# Meeting a Greasy Helical Groove with a Nanobody: A Walk-Through

The target is a bacterial transposase of the IS3/IS911 family, a kind of protein that helps mobile DNA elements move. The site considered here poses a mixed chemical problem. Its helices offer nonpolar side chains (Leu19, Ile22, Val49, Leu56, Phe57) interspersed with charged ones (Lys14, Arg23, Glu48), and a neighboring loop adds Arg61 and two prolines, Pro63 and Pro65. A binder must cover the greasy patches without stranding charge.

Target sequence: MSEKQRKSFTAQFKAKVALEAIRGEKTLNEIGREFGIHPNLVGQWKREVQEHAAGLFEAKRGPKPADPLADPEKL

The binder is a nanobody, a single antibody domain that makes contact mainly through three loops, CDR1, CDR2 and CDR3. Residues are numbered sequentially along each chain.

Starting binder sequence: QVQLQESGGGLVQAGGSLRLSCAASGNLNSVSVMGWYRQAPGKEREFVAGIIRDVGLKYADSVKGRFTISRDNAKNTVYLQMNSLKPEDTAVYYCAVLYIRMGPPVTYRLYWGQGTQVTVSS

Co-folded model of the target and the binder:
């Protein structure tokens, strides 16, 4: 049995697909057909964006900026 | 390099409105999440609102129904319409941009503005 071929996609292409999915005007199947990729990949890339964004949105204090006391040039 | 410039802060009476804007310079053509945080004197910074494009919205519970976030992607500008302002909304408001690169691995960078003062008098 042949191993499933893995495609390499550019970051720009993944971003374009993920943003289309987040916009929600098309189903994952429609996006998959339009971009020539499996709908499961469309869903995966959508979730990756949403999960990173959720970290920003759900942190009560927000992501920390560089802490001056944690600056590696101190000490 | 992404640089952020907030504007629109000021003094307003309780019940009033302000609109904040934050223009980002630099390239945000990949996935970017823009949002607002605030920090009142003696308190920790807290999330206010965030947006992915014009559809992925989230608000802190304390501002739901009063604040509206929006974004002009062509201008790389995010807005915060603040209505029915209360004295407890008094804080420095910071714009933030999370740039997400979808390469292997998925990485991100976070940029902050310098802040704009909002003061709500009773």

Both the structures and the binding outcomes below are computed from modeled complexes of the two proteins, not measured. Each design is compared with the best design so far, which at first is the starting binder.

## 1. Val33→Asn and Leu98→Ile

This design changes Val33 in CDR1 and Leu98 in CDR3. Predicted affinity for the double variant goes down, by a large margin, so the starting binder is kept. Before the change, the binder's Val33 lies against the target's Ala53, Leu56 and Phe57, while Leu98 also touches Leu56. The variant's complex cannot be modeled with confidence, so its new contacts are unknown. Asn places a polar group where Val met a nonpolar surface, which may contribute, but the two substitutions are not separated.

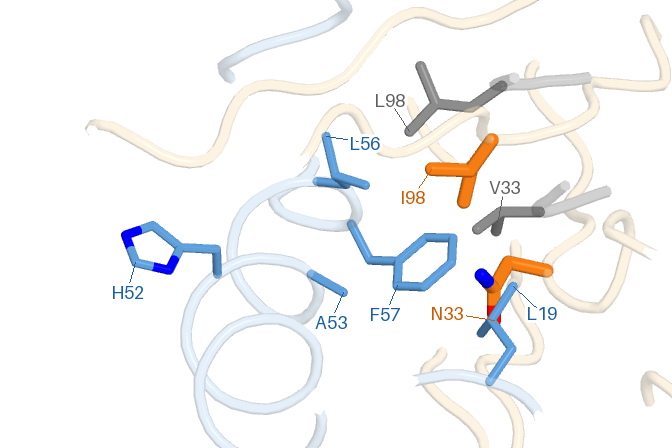
Close-up of Val33→Asn and Leu98→Ile, with old side chains in gray, new ones in orange, and the target's Leu19, His52, Ala53, Leu56 and Phe57 in blue. These views use one predicted model apiece and draw its polar contacts as dashes; some don't hold up in repeat predictions, and the text doesn't count them.

## 2. Asp54→Glu and Gly103→Met

Here the substitutions fall at Asp54 in CDR2 and Gly103 in CDR3. With both in place, the binder is expected to bind less tightly, and the starting binder is still carried forward. Asp54 forms a salt bridge with the target's Arg23, and Gly103 has only a glancing contact with Ala11. Glu keeps the negative charge on a longer side chain; Met adds bulk where Gly had no side chain. Without a reliable pose for the variant, the loss cannot be assigned to either one.

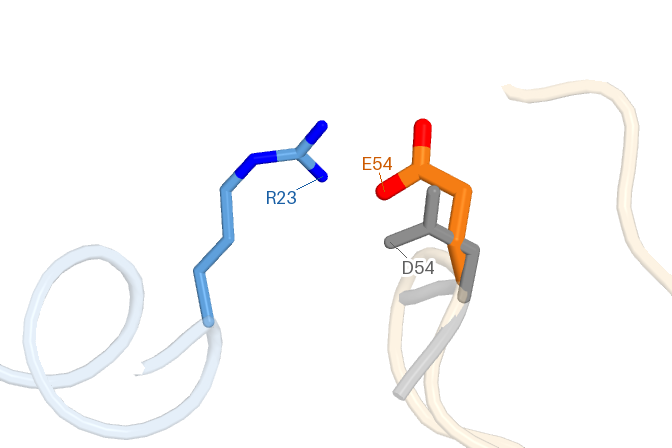
Close-up of Asp54→Glu, with the variant laid onto the earlier design's pose and the target's Arg23 shown.

## 3. Met102→Leu

This substitution sits in CDR3. Met102→Leu against the best design so far: predicted to be stronger, so it becomes the new best. Met102 touches the target's Ala11, Lys14, Ala15, Trp45 and Val49, and its backbone hydrogen-bonds to Lys14. Leu102 keeps Lys14, Trp45 and Val49 but gives up the two alanines. The backbone hydrogen bond to Lys14 now comes from the neighboring Gly103, and the binder's Leu28 gains a contact with Gln12. Leu remains nonpolar, as this surface seems to suit, though the contacts do not show clearly why it should surpass Met.

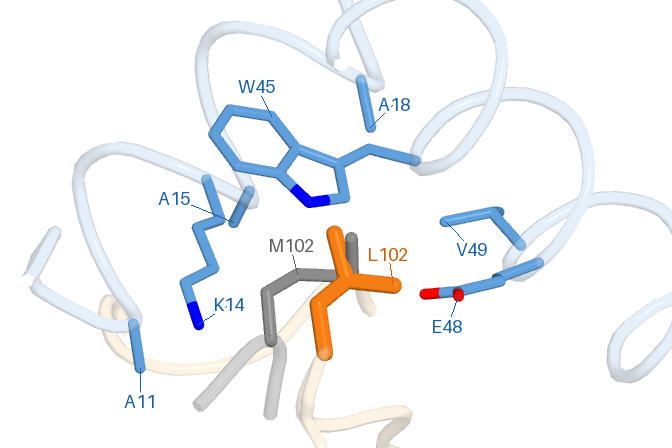
Close-up of Met102→Leu with the target's Ala11, Lys14, Ala15, Ala18, Trp45, Glu48 and Val49.

## 4. Tyr108→Leu

Tyr108 is also in CDR3. The model says that Tyr108→Leu greatly weakens the interface with the target, so the Leu102 design is retained. In that design, Tyr108 rests against the target's His52. Leu lacks both the aromatic ring and the hydroxyl group, but no trustworthy pose shows what replaces the old contact. One lost contact with His52 does not by itself explain so large a predicted drop.

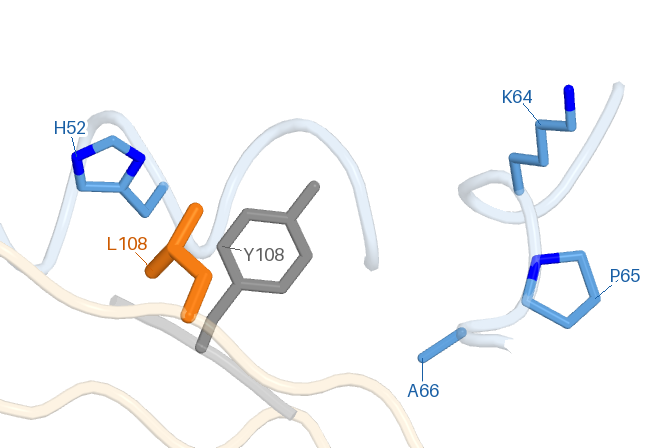
Close-up of Tyr108→Leu with the target's His52, Lys64, Pro65 and Ala66.

## 5. Val31→Ile and Arg53→Ser

This design pairs a CDR1 substitution with one in CDR2. It is the Val31→Ile, Arg53→Ser variant whose predicted binding is assessed here, and it is about on par with that of the best design so far, which stays unchanged. Ile31 keeps Val31's contacts with the target's Ala15, Leu19 and Val49, and Ser53 still touches Leu19. Elsewhere, the binder's Trp112 gains Pro65 while Leu28 loses Gln12. The preserved contacts fit the near-equal result: Ile is simply a slightly larger nonpolar side chain, and Ser removes a positive charge that sat near the target's Arg23.

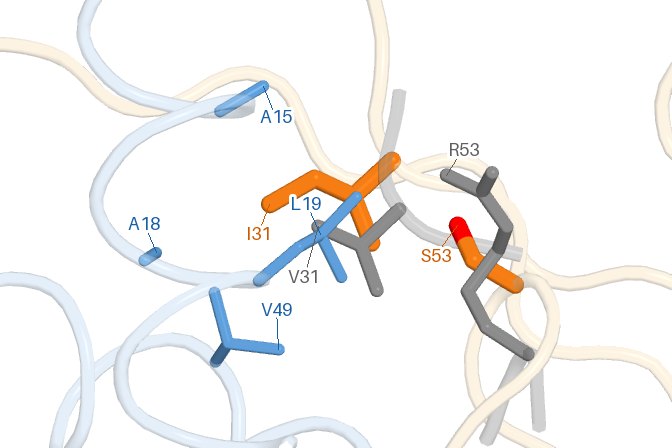
Close-up of Val31→Ile and Arg53→Ser with the target's Ala15, Ala18, Leu19 and Val49.

## 6. Ile100→Met and Arg109→Lys

Both substitutions are in CDR3. Relative to the best design so far, the pair is predicted to make the interaction with the target weaker, and it is not carried forward. Met100 touches the same target residues as Ile100, Val49 and His52. Position 109 has no lasting contact with the target as either Arg or Lys. Gly103's backbone gains a hydrogen bond to Glu48, while Leu28 loses its contact with Gln12. These small shifts do not account for the decline, and neither substitution can be singled out.

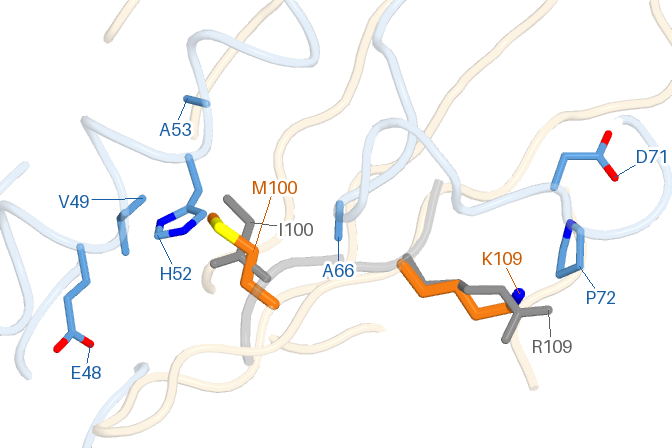
Close-up of Ile100→Met and Arg109→Lys with the target's Glu48, Val49, His52, Ala53, Ala66, Asp71 and Pro72.

## 7. Tyr108→Phe and Leu110→Arg

This design alters two more CDR3 positions. Predicted affinity for the double variant stays about the same, so the Leu102 design remains the best so far. Phe108 keeps the contact with the target's His52, as might be expected of a side chain that loses only Tyr's hydroxyl group. Leu110 sits against Pro63; Arg110 touches Leu56 instead. One nonpolar contact thus gives way to another, which is consistent with little net change, although the pair does not reveal each substitution's separate effect.

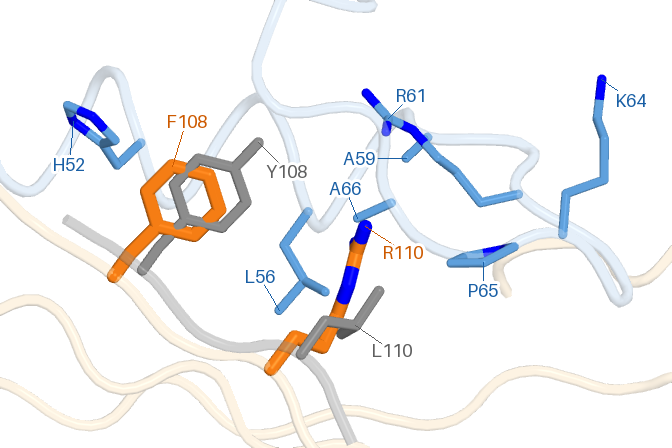
Close-up of Tyr108→Phe and Leu110→Arg with the target's His52, Leu56, Ala59, Arg61, Lys64, Pro65 and Ala66.

## 8. Val33→Phe and Gly103→Asp

CDR1 position 33 changes again, now alongside Gly103 in CDR3. With this pair, the binder is expected to bind far less tightly, and the best design so far is kept. Val33 lies among the target's Ala53, Leu56 and Phe57, while Gly103's backbone hydrogen-bonds to Lys14. Phe is much larger than Val and may be hard to accommodate, but the model settles on no dependable arrangement, and Asp103 could equally be responsible.

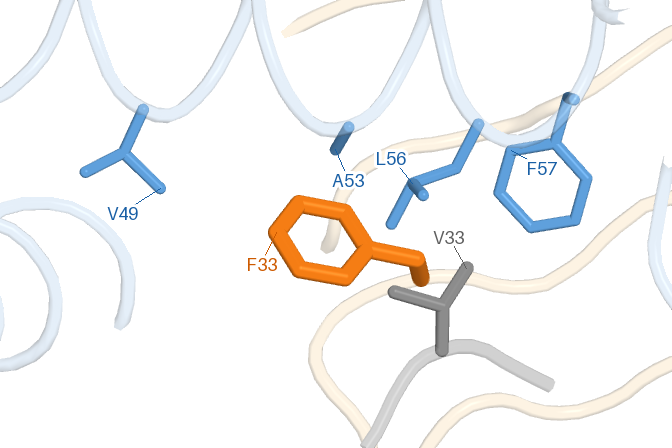
Close-up of Val33→Phe with the target's Val49, Ala53, Leu56 and Phe57.

## 9. Asn29→Ser and Thr107→Tyr

This pair spans CDR1 and CDR3. The double variant against the best design so far: predicted to be weaker, so it is set aside. Asn29 brushes the target's Ala11 and Gln12, and the shorter Ser29 makes no lasting contact. Thr107 touches nothing steadily, whereas Tyr107 reaches Ala70, toward the target's C-terminal end. Leu28 also loses Gln12. The new contact evidently does not compensate in the prediction, but which substitution costs more remains open.

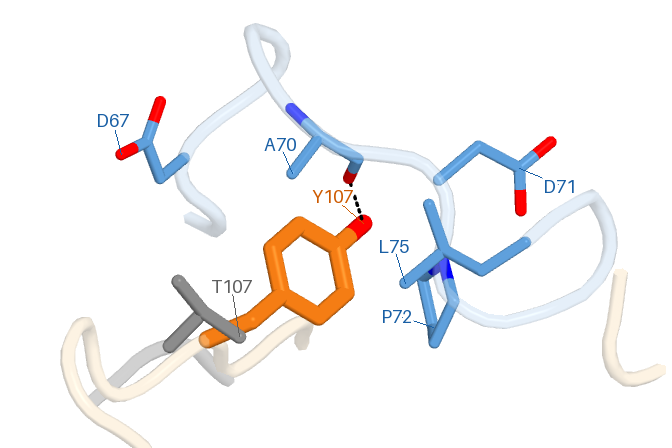
Close-up of Thr107→Tyr with the target's Asp67, Ala70, Asp71, Pro72 and Leu75.

## 10. Leu28→Phe and Gly103→Tyr

Here an aromatic residue enters both CDR1 and CDR3. The model says that the pair greatly weakens the interface with the target, and the Leu102 design stays in place. Beforehand, Leu28 touches the target's Gln12 and Gly103's backbone hydrogen-bonds to Lys14. Both replacements are bulkier, so crowding is a plausible cause. The variant's pose is too uncertain to test that idea or to divide the loss between them.

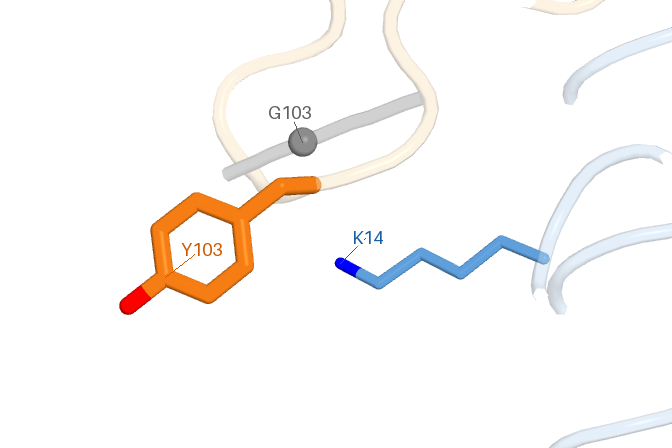
Close-up of Gly103→Tyr with the target's Lys14.

## 11. Arg53→Asp

This single substitution returns to CDR2. It is the Arg53→Asp variant whose predicted binding is assessed here, and it is stronger than that of the best design so far; Asp53 is therefore carried forward. Both Arg53 and Asp53 touch the target's Leu19, so the contact list barely changes. Charge offers a likely reason: Arg53 placed a positive charge near the target's Arg23, whereas Asp offers a negative one. No salt bridge from Asp53 appears in the model, so any benefit may come from the general electrostatic environment.

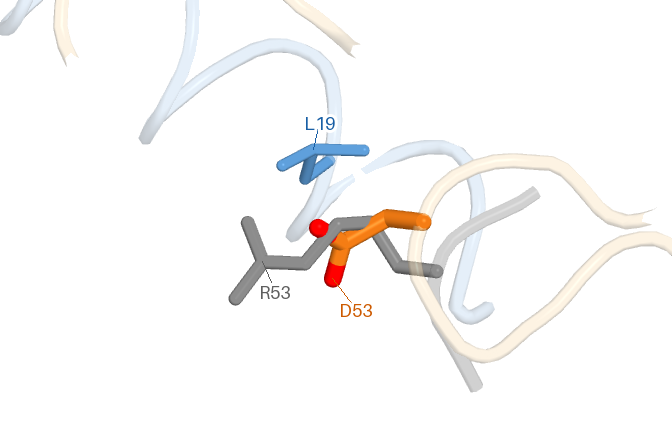
Close-up of Arg53→Asp with the target's Leu19.

## 12. Val33→Ala and Leu102→Phe

This design changes CDR1 and CDR3 together. Relative to the best design so far, it is predicted to make the interaction with the target much weaker, so the design with Leu102 and Asp53 is kept. Val33 covers the target's Ala53, Leu56 and Phe57; Leu102 meets Lys14, Trp45, Glu48 and Val49. Ala would offer less nonpolar surface and Phe would demand more room. Either could matter, but the variant has no reliable pose and the effects are not isolated.

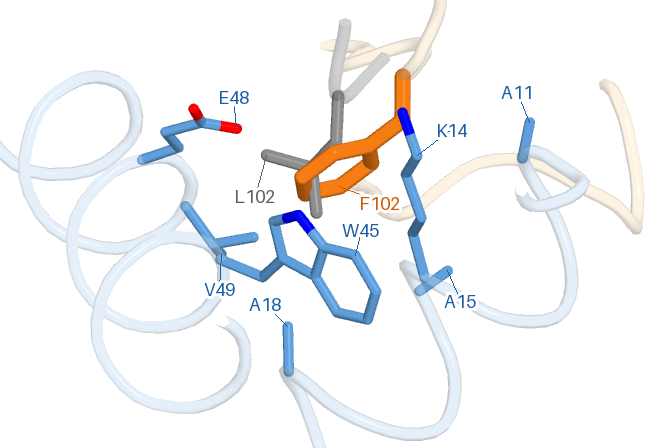
Close-up of Leu102→Phe with the target's Ala11, Lys14, Ala15, Ala18, Trp45, Glu48 and Val49.

## 13. Tyr111→Trp

Tyr111 lies near the end of CDR3. Predicted affinity for the Tyr111→Trp variant stays about the same, and the best design so far is unchanged. Tyr111 touches the target's Glu73, while Trp111 has no lasting contact with the target. Losing that contact without a clear penalty suggests that it contributes little to the predicted binding.

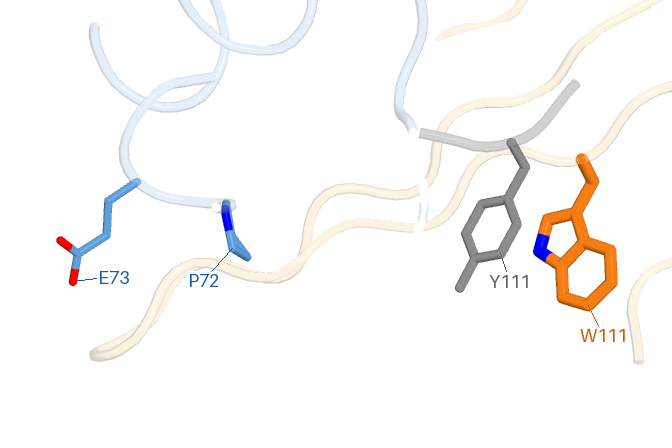
Close-up of Tyr111→Trp with the target's Pro72 and Glu73.

## 14. Val33→Thr

Position 33 in CDR1 now changes alone. With Val33→Thr, the binder is expected to bind about as tightly as before, so Val33 is retained. Thr33 touches the same three target residues: Ala53, Leu56 and Phe57. Thr is close to Val in size, which probably helps preserve these contacts despite its added hydroxyl group.

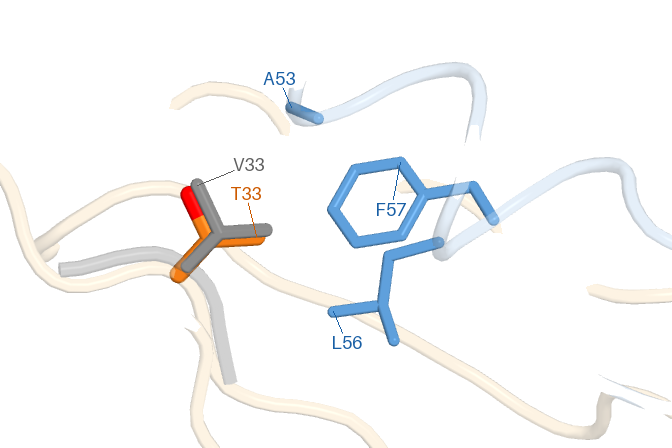
Close-up of Val33→Thr with the target's Ala53, Leu56 and Phe57.

## 15. Asp54→Glu

This CDR2 substitution appeared earlier beside Gly103→Met; now it stands alone, in a background with Leu102 and Asp53. Asp54→Glu against the best design so far: predicted to be about equivalent, so Asp54 stays. Asp54's salt bridge with the target's Arg23 disappears, and Glu54 makes no lasting contact. The negative charge remains, which may soften the loss. In this background, at least, the salt bridge does not appear essential.

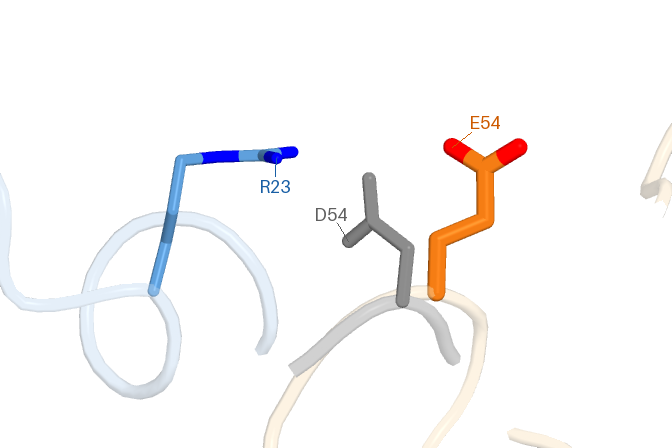
Close-up of Asp54→Glu with the target's Arg23.

## 16. Tyr108→Leu and Leu110→Phe

Two CDR3 positions change together. The model says that this pair strengthens the interface with the target, and both substitutions are carried forward. Leu108 keeps Tyr108's contact with the target's His52. Leu110 touches Leu56, and the larger, aromatic Phe110 touches both Leu56 and Pro63. Trp112 also gains Gly62, while Val106 loses Glu48. Phe's broader nonpolar contact is a reasonable explanation, but it has not been tested alone. Tyr108→Leu by itself fared badly in an earlier background, so its effect appears to depend on context.

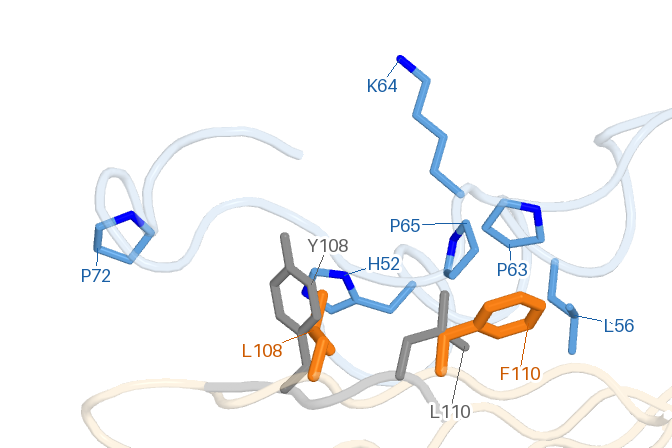
Close-up of Tyr108→Leu and Leu110→Phe with the target's His52, Leu56, Pro63, Lys64, Pro65 and Pro72.

## 17. Leu28→Ile

This substitution tests CDR1 position 28 alone. The Leu28→Ile variant's predicted binding is much weaker than that of the best design so far, so Leu28 remains. Leu28 touches the target's Gln12, but the variant gives no dependable pose for comparison. Leu and Ile are equally nonpolar and the same size, differing in where they branch. That single contact does not explain the severity of the predicted loss.

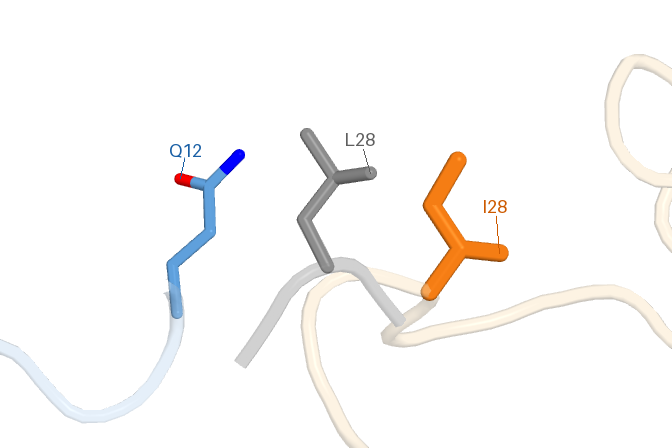
Close-up of Leu28→Ile, with the variant laid onto the earlier design's pose and the target's Gln12 shown.

## 18. Val33→Leu and Ile100→Glu

This design joins a CDR1 substitution to one in CDR3. Relative to the best design so far, it is predicted to make the interaction with the target much weaker, and it is not adopted. Val33 covers the target's Ala53, Leu56 and Phe57, while Ile100 touches Val49 and His52. Glu100 would bring a negative charge to a place where a nonpolar side chain met Val49, a plausible source of trouble. Leu33 is also larger than Val, however, and with no settled pose the two effects stay entangled.

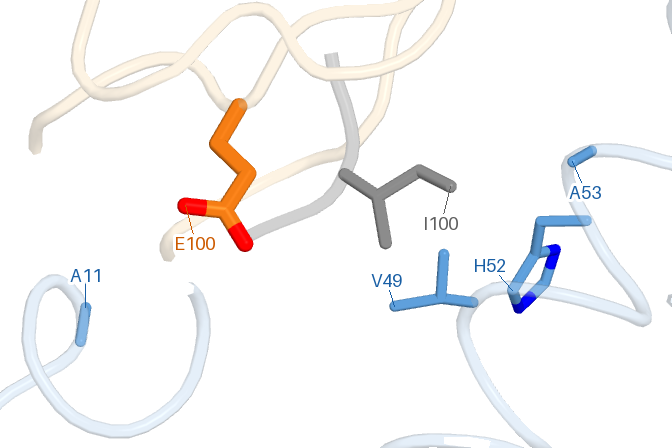
Close-up of Ile100→Glu, with the variant laid onto the earlier design's pose and the target's Ala11, Val49, His52 and Ala53 shown.

## The overall best design

The best design overall carries Met102→Leu, Arg53→Asp, Tyr108→Leu and Leu110→Phe. Its predicted binding is far stronger than the starting binder's, though confidence in the modeled interface is only moderate.

Final binder sequence: QVQLQESGGGLVQAGGSLRLSCAASGNLNSVSVMGWYRQAPGKEREFVAGIIDDVGLKYADSVKGRFTISRDNAKNTVYLQMNSLKPEDTAVYYCAVLYIRLGPPVTLRFYWGQGTQVTVSS

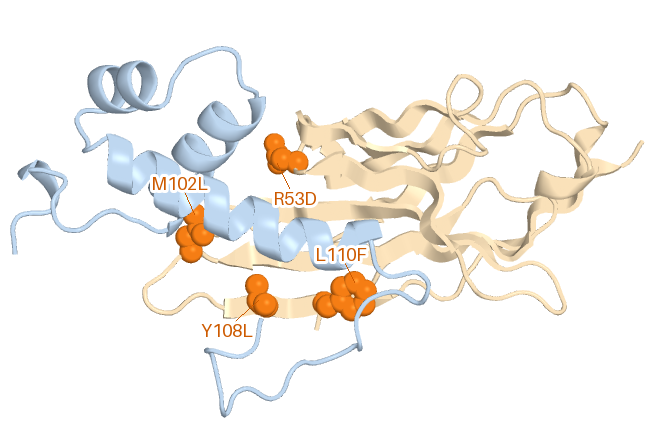
The whole final complex, with the target in pale blue, the binder in pale orange, and the side chains that differ from the start as orange spheres.

## What this target wants from a binder

The predictions favor a nonpolar core spread across all three loops. In CDR1, Val31 meets Ala15, Leu19 and Val49 of the target, while Val33 meets Ala53, Leu56 and Phe57. Position 33 tolerates Thr. Asn, Phe, Ala and Leu all appeared in much weaker designs, but always beside another substitution, so caution there is sensible rather than proven. Leu28 is best left alone: even Ile is predicted to be costly, for reasons the contacts do not reveal.

In CDR2, a negative charge at position 53 is favored near the target's Arg23, and a positive one is best avoided. At position 54, Asp and Glu perform similarly when tested alone.

In CDR3, Leu102 suits the surface formed by Lys14, Trp45, Glu48 and Val49. Ile100 is worth keeping against Val49 and His52, since the designs with Met or Glu there were weaker, though neither was tested alone. Phe110 is favored beside Leu56 and Pro63 in combination with Leu108; that pair should be treated as a unit. Gly103 can offer its backbone to Lys14, and every design that replaced it was weaker, again always with a partner substitution.

The broad lesson is to match nonpolar surface with well-sized nonpolar side chains, place negative charge near Arg23, and be wary of added bulk or charge in the core. New contacts at the edge, such as Tyr107 with Ala70, do not guarantee stronger predicted binding.